The target, a bacterial 6-phospho-beta-glucosidase (possibly just one domain of it): MSQKLKVVTIGGGSSYTPELLEGFIKRYHELPVSELWLVDVEGGKAKLDIIFDLCQRMIDNAGVPMKLYKTLDRREALKDADFVTTQLRVGQLPARELDERIH

The starting binder, a 117-residue nanobody: QVQLVESGGGLVQPGGSLRLSCAASRSLSSFLAMGWYRQAPGKERESVASHFIRGKTAYADSVKGRFTISRDNAKNTVYLQMNSLKPEDTAVYYCTTIIMSNLDPSWGQGTQVTVSS

Computed backbone of the complex, before any changes:
Amino acid sequence: MSQKLKVVTIGGGSSYTPELLEGFIKRYHELPVSELWLVDVEGGKAKLDIIFDLCQRMIDNAGVPMKLYKTLDRREALKDADFVTTQLRVGQLPARELDERIH
Amino acid sequence: QVQLVESGGGLVQPGGSLRLSCAASRSLSSFLAMGWYRQAPGKERESVASHFIRGKTAYADSVKGRFTISRDNAKNTVYLQMNSLKPEDTAVYYCTTIIMSNLDPSWGQGTQVTVSS
């Protein structure tokens, strides 16, 4: 049996994105996130590019069949997404909210 | 921190049906995945059925067409309808879930299903 999930992370240029990715990699067999999109705004592009490169190396080292994308166009990213996260940091705990809005 | 309570197991003859329930202590809308695993004596635990947040489902080949996973958000309950049961379906069935804030699976205590004449 196999299923493939597309996940979109709004604010994907966050320094917390590698921690999220590590979680998805660890749980790939239970939660098969095969497509991950990192979305940010123009002002965050430089950090998005850095975080994307780091995350790509993590995927390559782990050997999971996950495809990583980056974009500044959230409408492109949200197409056919299975779920959406927003990178919010509230005090001492990472807070990732599910955004069930799908375009 | 998610509590899961399975029920509905029992003894049934081959060809019979059972419906397993898994009551969750949190709203199902926070779950990325919910699923059923089973473990027979001397065997490794195996995935049986999964229900993902947007409604995608997945089934083991050995149960396709016989088992159906579903959810009732109002009751915070996930179900496994098991039809056309066979002796090889005999196992302890576990409910599991994954939430965004903690990607480690939560597990219930299990419910025994025995298919025997």

The site spans a helical stretch of the target from Gly23 to Glu30, the adjoining Leu31 and Pro32, the N-terminal segment, and a patch around Asp82 and Phe83. The nanobody's CDR3 lies along the helical stretch, while CDR2 reaches the N-terminus and Asp82. Numbering runs sequentially along each chain, with no antibody scheme.

Every structure and binding outcome here is predicted rather than measured. Each step makes one swap in the incumbent, the best design so far.

Q: What is the expected affinity change for the I98V variant?

A: A decrease. Ile98 in CDR3 rests against the target's Glu30, and with valine, one carbon smaller, no reliable binding pose emerges. That extra reach may help seat the loop.

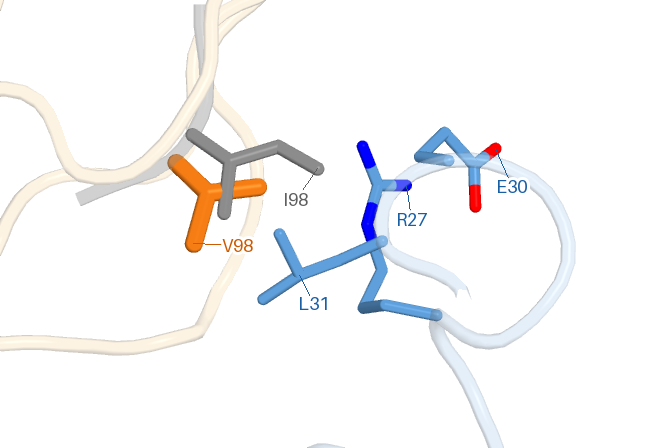
I98V beside target Arg27, Glu30 and Leu31, with the old side chain gray, the new one orange and target residues blue. These views use one predicted model apiece and draw its polar contacts as dashes; some don't hold up in repeat predictions, and the text doesn't count them.

Q: How does F52Y change predicted binding?

A: It boosts binding greatly, and this variant becomes the incumbent. Both rings at this CDR2 position nestle among the target's Gln3, Leu5, Leu31 and Pro32. Tyrosine's hydroxyl may suit the partly polar surroundings, but the unchanged contacts don't establish why it helps.

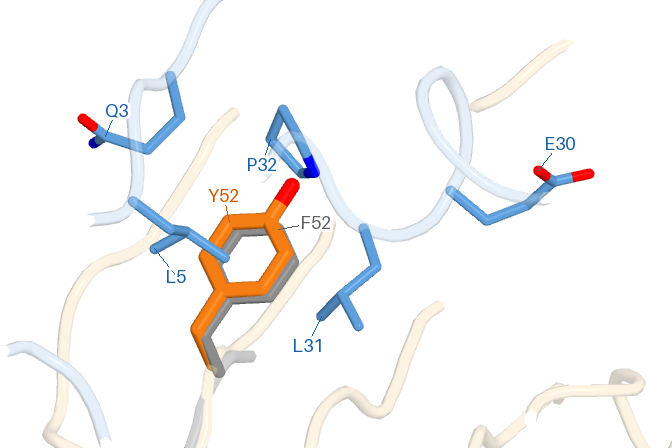
F52Y among target Gln3, Leu5, Leu31 and Pro32.

Q: What verdict does R54E get for binding the target?

A: Very unfavourable; predicted binding drops sharply. Arg54 in CDR2 lies against the target's Asp82 and Ile102, whereas the glutamate variant cannot be placed with confidence. Repulsion between the new carboxylate and Asp82 is a likely cause.

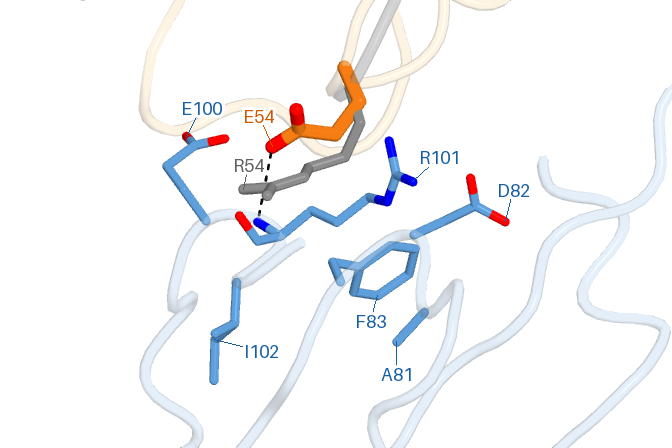
R54E near target Asp82, Phe83 and Ile102.

Q: Does A33K weaken or strengthen the binder's modelled grip?

A: It weakens it. Ala33 in CDR1 only grazes the target's Glu30 and Leu31. Lysine adds a hydrogen bond to the Glu30 backbone, and binder Met100 picks up target Phe24, but binder Ile53 loses target Leu98. Accommodating the long, charged side chain may cost more than the bond repays.

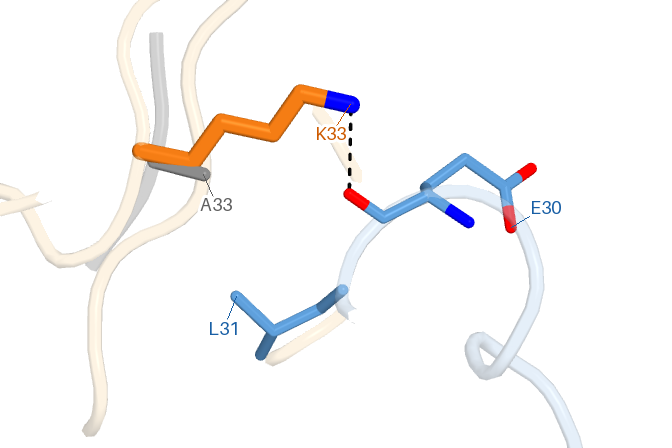
A33K beside target Glu30 and Leu31.

Q: How does P105K stack up against the incumbent on predicted binding?

A: Behind it. Pro105 in CDR3 sits against the target's Arg27. Lysine keeps that contact and forms a salt bridge with target Glu30, yet binder Leu32 and Ile53 both lose target Leu98, and binder Met100 loses target Thr85. The local gain seems to disturb the wider fit.

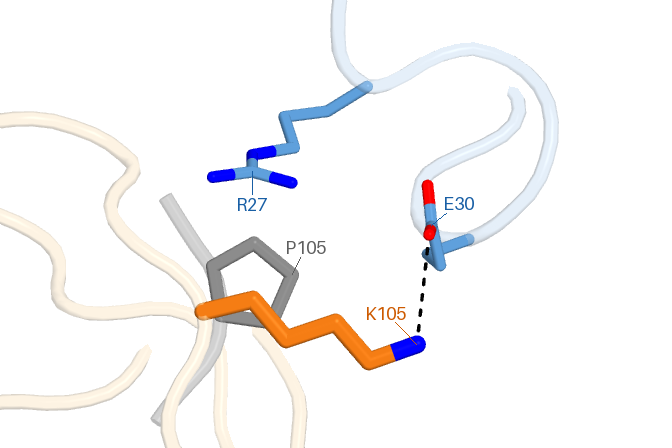
P105K with target Arg27 and Glu30.

Q: Is A58I an improvement over the incumbent?

A: No, it is predicted to be a large setback. Ala58 in CDR2 just brushes the target's Met1 and Gln3, and isoleucine leaves the binding pose uncertain. A side chain that branches so near the backbone may fit poorly here.

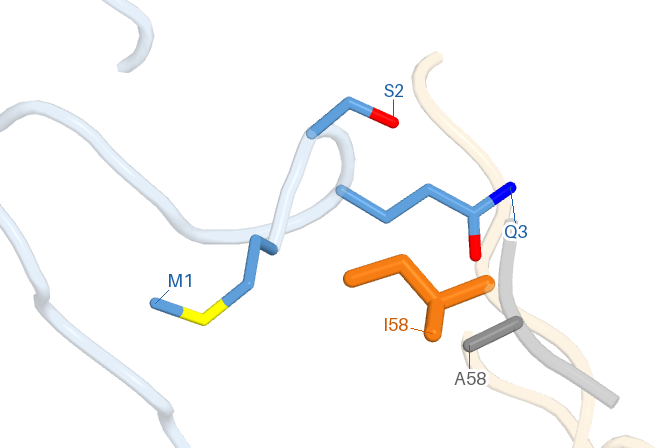
A58I near target Met1, Ser2 and Gln3.

Q: What affinity change is expected from L103I?

A: A large decrease. Leu103 in CDR3 fits against the target's Gly23 and Phe24, and its backbone hydrogen-bonds to Arg27. Isoleucine yields no dependable pose. The two are equal in size and similarly greasy, so shape probably matters against this helix.

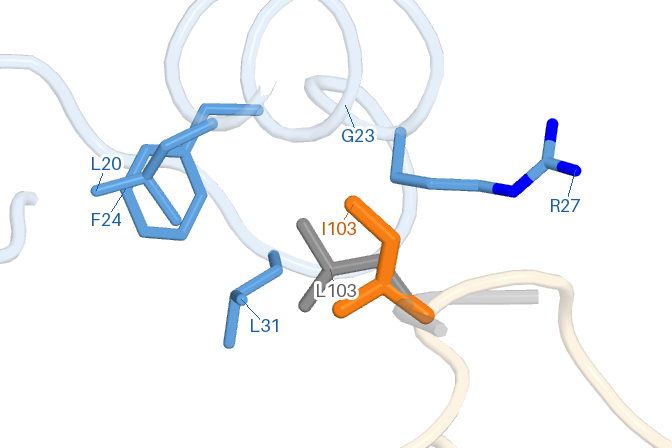
L103I beside target Gly23, Phe24 and Arg27.

Q: Briefly, what does P105E do to predicted binding?

A: It erodes it badly. Where the binder's proline leans on target Arg27, glutamate might seem a natural partner, but no convincing complex results. Repulsion from nearby target Glu30 could be compounding the loss of proline's stiffness.

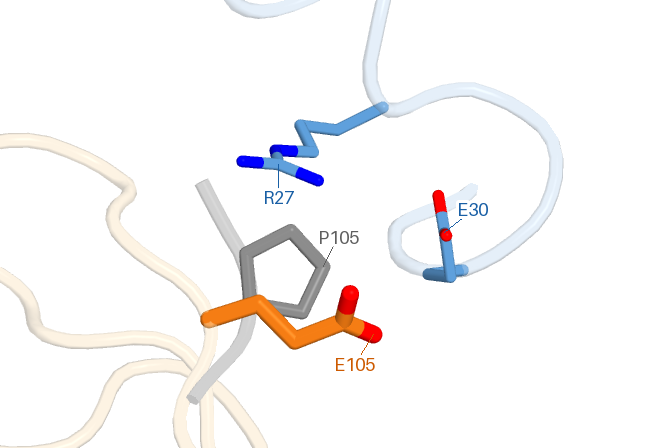
P105E with target Arg27 and Glu30.

Q: What is the verdict on L103F?

A: Strongly unfavourable; computed binding falls a long way. Leucine's fit against target Gly23 and Phe24 gives way to an unresolved pose. With both a ring and a differently branched chain faring badly, this surface appears to need leucine's particular outline.

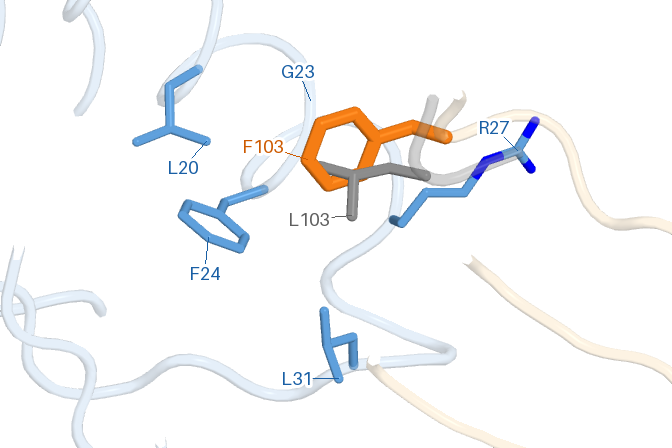
L103F beside target Gly23, Phe24 and Arg27.

Q: Does R54S loosen or tighten the predicted grip?

A: It tightens it, and the swap joins F52Y in the incumbent. Arginine touches the target's Asp82 and Ile102; serine gives up Ile102 but stays against Asp82 and hydrogen-bonds to it. A small, neutral donor seems to suit this carboxylate better than a long chain of either charge.

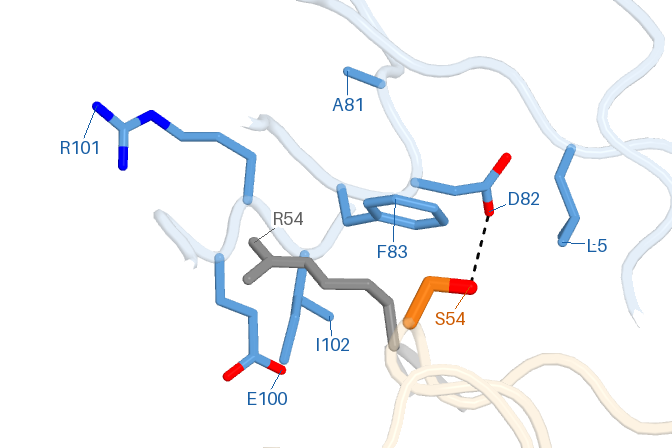
R54S near target Asp82, Phe83 and Ile102.

Q: Where does A58F stand against the incumbent?

A: Behind it in predicted binding. In this incumbent, Ala58 contacts the target's Gln3, while phenylalanine meets Met1 and Ser2 instead. A chain's tip is often mobile, so it may offer poor support for a large ring.

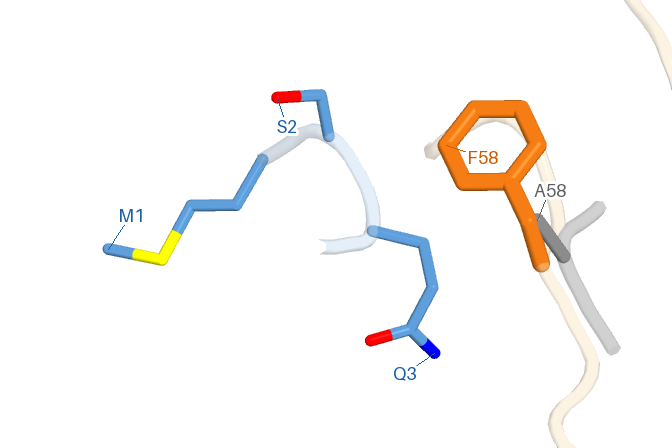
A58F near target Met1, Ser2 and Gln3.

Q: Does A33Q improve on the incumbent?

A: Yes, it is a predicted improvement, and it is carried forward with F52Y and R54S. Like alanine, glutamine makes only glancing contact with the target's Glu30 and Leu31, so the contacts don't explain the gain. It does suggest that lysine's trouble here goes beyond size.

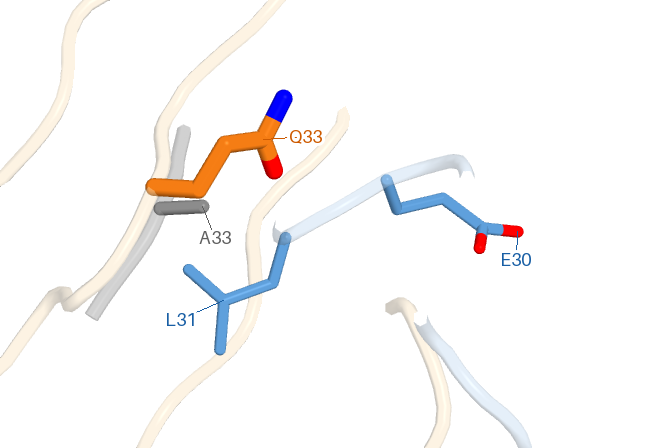
A33Q beside target Glu30 and Leu31.

Q: What is the expected affinity change for P105L?

A: A decrease. Leucine keeps target Arg27 and adds Glu30, while binder Leu32, Ile98 and Met100 gain target Val90, Arg27 and Gly91, respectively. However, Met100 leaves target Thr85, and binder Asp104 loses its salt bridge to Arg27. Positive, negative and hydrophobic replacements all trail proline, suggesting that its ring holds CDR3 in a useful shape.

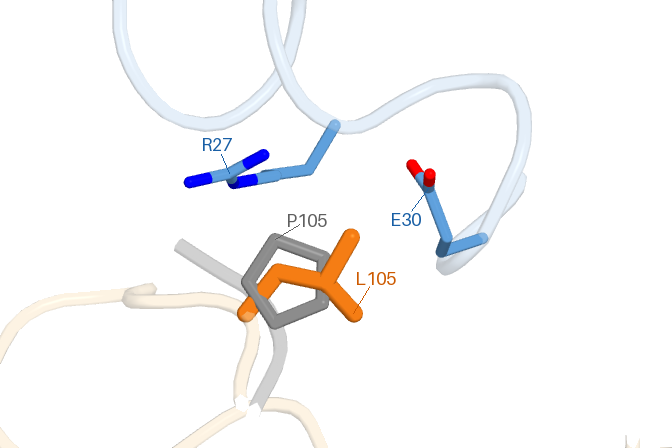
P105L with target Arg27 and Glu30.

Q: In short, how does M100A change modelled binding?

A: It erodes binding. Met100 in CDR3 reaches Thr85 on a target strand, whereas alanine makes no lasting contact with the target. A methyl group is probably too short to span the gap.

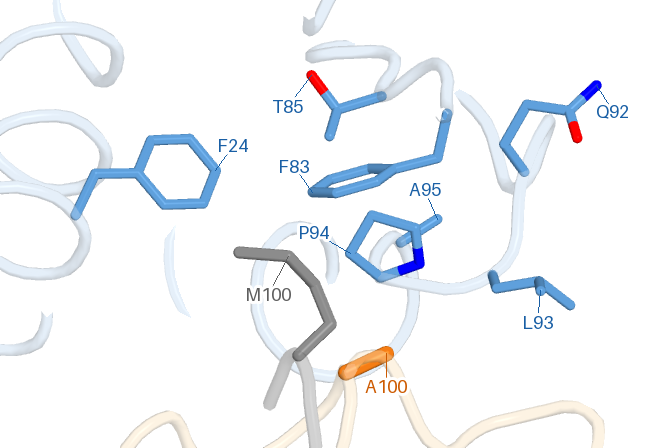
M100A near target Phe24, Phe83 and Thr85.

Q: What verdict does I53M earn?

A: Unfavourable; predicted binding goes down. Ile53 in CDR2 presses against the target's Phe83, which methionine hardly touches. The compact, branched side chain may present a firmer surface to the ring than a flexible one does.

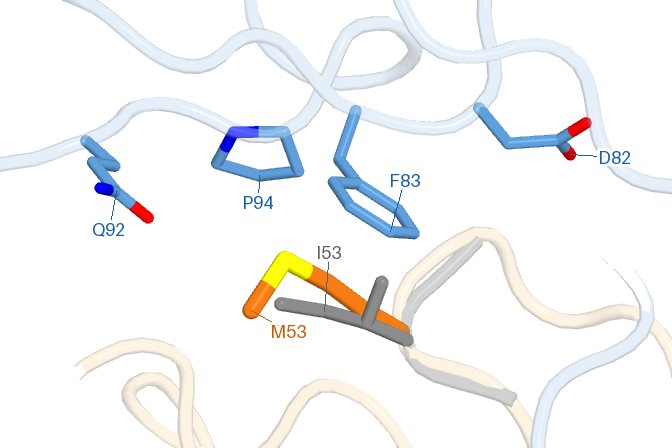
I53M beside target Asp82 and Phe83.

Q: Does Y59S weaken or strengthen the binder's hold?

A: Neither; the predicted grip is essentially unchanged, and the incumbent stays. Tyrosine and serine at this CDR2 position both just skim the target's Met1, so the ring apparently contributes little to the interface.

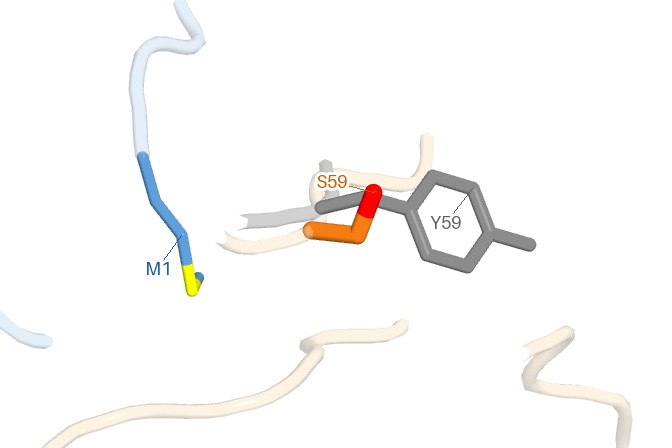
Y59S near target Met1.

Q: How does I98V compare now that the incumbent carries F52Y, R54S and A33Q?

A: It again falls behind in predicted binding. This time valine settles against the target's Glu30, just as isoleucine does. The contacts offer no clear explanation, but the preference for isoleucine holds in both backgrounds.

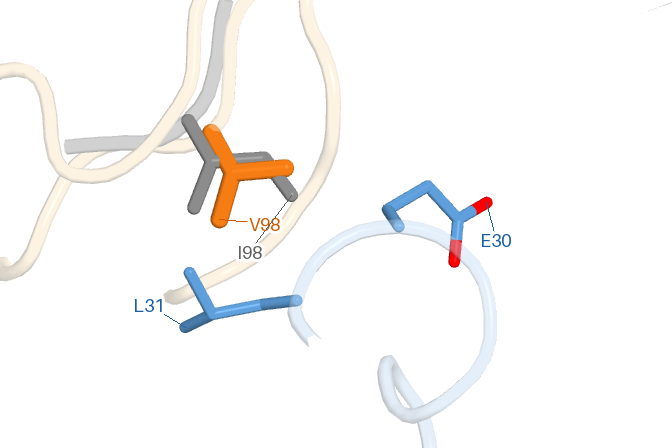
I98V beside target Glu30 and Leu31.

Q: Is Y59R an improvement for binding the target?

A: No, it is computed to be on par, so Tyr59 stays. Arginine has the same marginal contact with target Met1 as tyrosine. Tolerance of both serine and arginine suggests a position on the fringe of the interface.

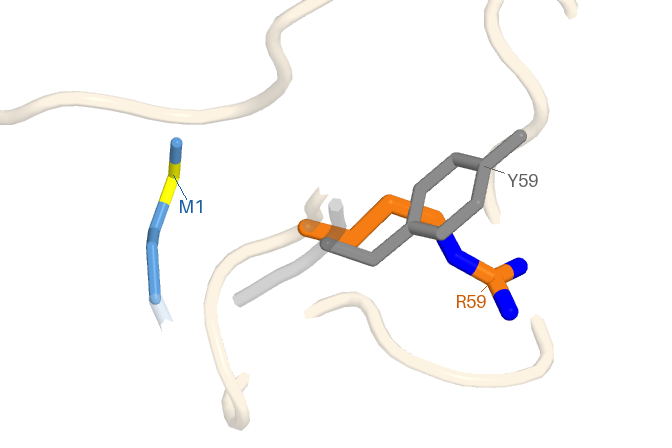
Y59R near target Met1.

Q: What change in affinity is expected for K56H?

A: A large decrease. Lys56 in CDR2 lies against the target's Gln3 and Asp82, hydrogen-bonds to the backbone of target Lys4, and forms a salt bridge with Asp82. With histidine, no trustworthy pose appears. Shorter and mostly uncharged at neutral pH, it probably cannot link these two parts of the target.

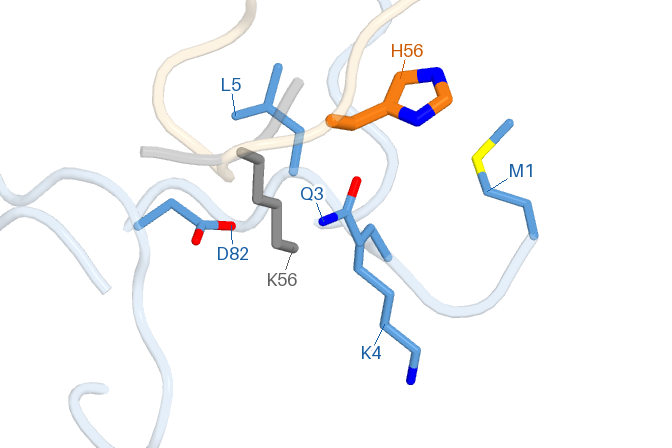
K56H among target Gln3, Lys4 and Asp82.

The best design overall carries A33Q, F52Y and R54S. It has a confidently modelled interface and is predicted to bind far better than the starting nanobody.

Its sequence: QVQLVESGGGLVQPGGSLRLSCAASRSLSSFLQMGWYRQAPGKERESVASHYISGKTAYADSVKGRFTISRDNAKNTVYLQMNSLKPEDTAVYYCTTIIMSNLDPSWGQGTQVTVSS

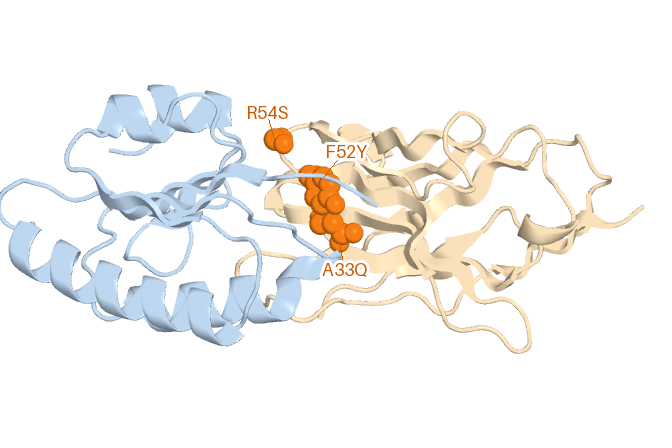
The final complex, with the target pale blue, the binder pale orange and the side chains changed by A33Q, F52Y and R54S as orange spheres.

So what does this target want from a binder? In CDR2, the predictions favour tyrosine at 52 against target Gln3, Leu5, Leu31 and Pro32, and a branched isoleucine at 53 against target Phe83. Target Asp82 is best served by a small hydrogen-bond donor, Ser54, together with a long positive side chain, Lys56. In CDR1, Leu32 covers target Leu31 and Phe83, and glutamine is preferred at 33 for reasons that remain unclear.

In CDR3, the predictions favour keeping the existing shapes: Ile98 on target Glu30, Met100 reaching target Thr85, Leu103 against target Gly23 and Phe24, and Pro105 beside target Arg27. Binder Asp104, itself untested, supplies salt bridges to target Lys26 and Arg27.

Binder position 59 looks forgiving. Elsewhere, the predictions argue against glutamate at 54 or 105, lysine at 33, histidine at 56, bulk at 58, shortening 98 or 100, and reshaping 53 or 103. They also discourage trading Pro105 for an extra local contact, which comes with losses elsewhere in the interface.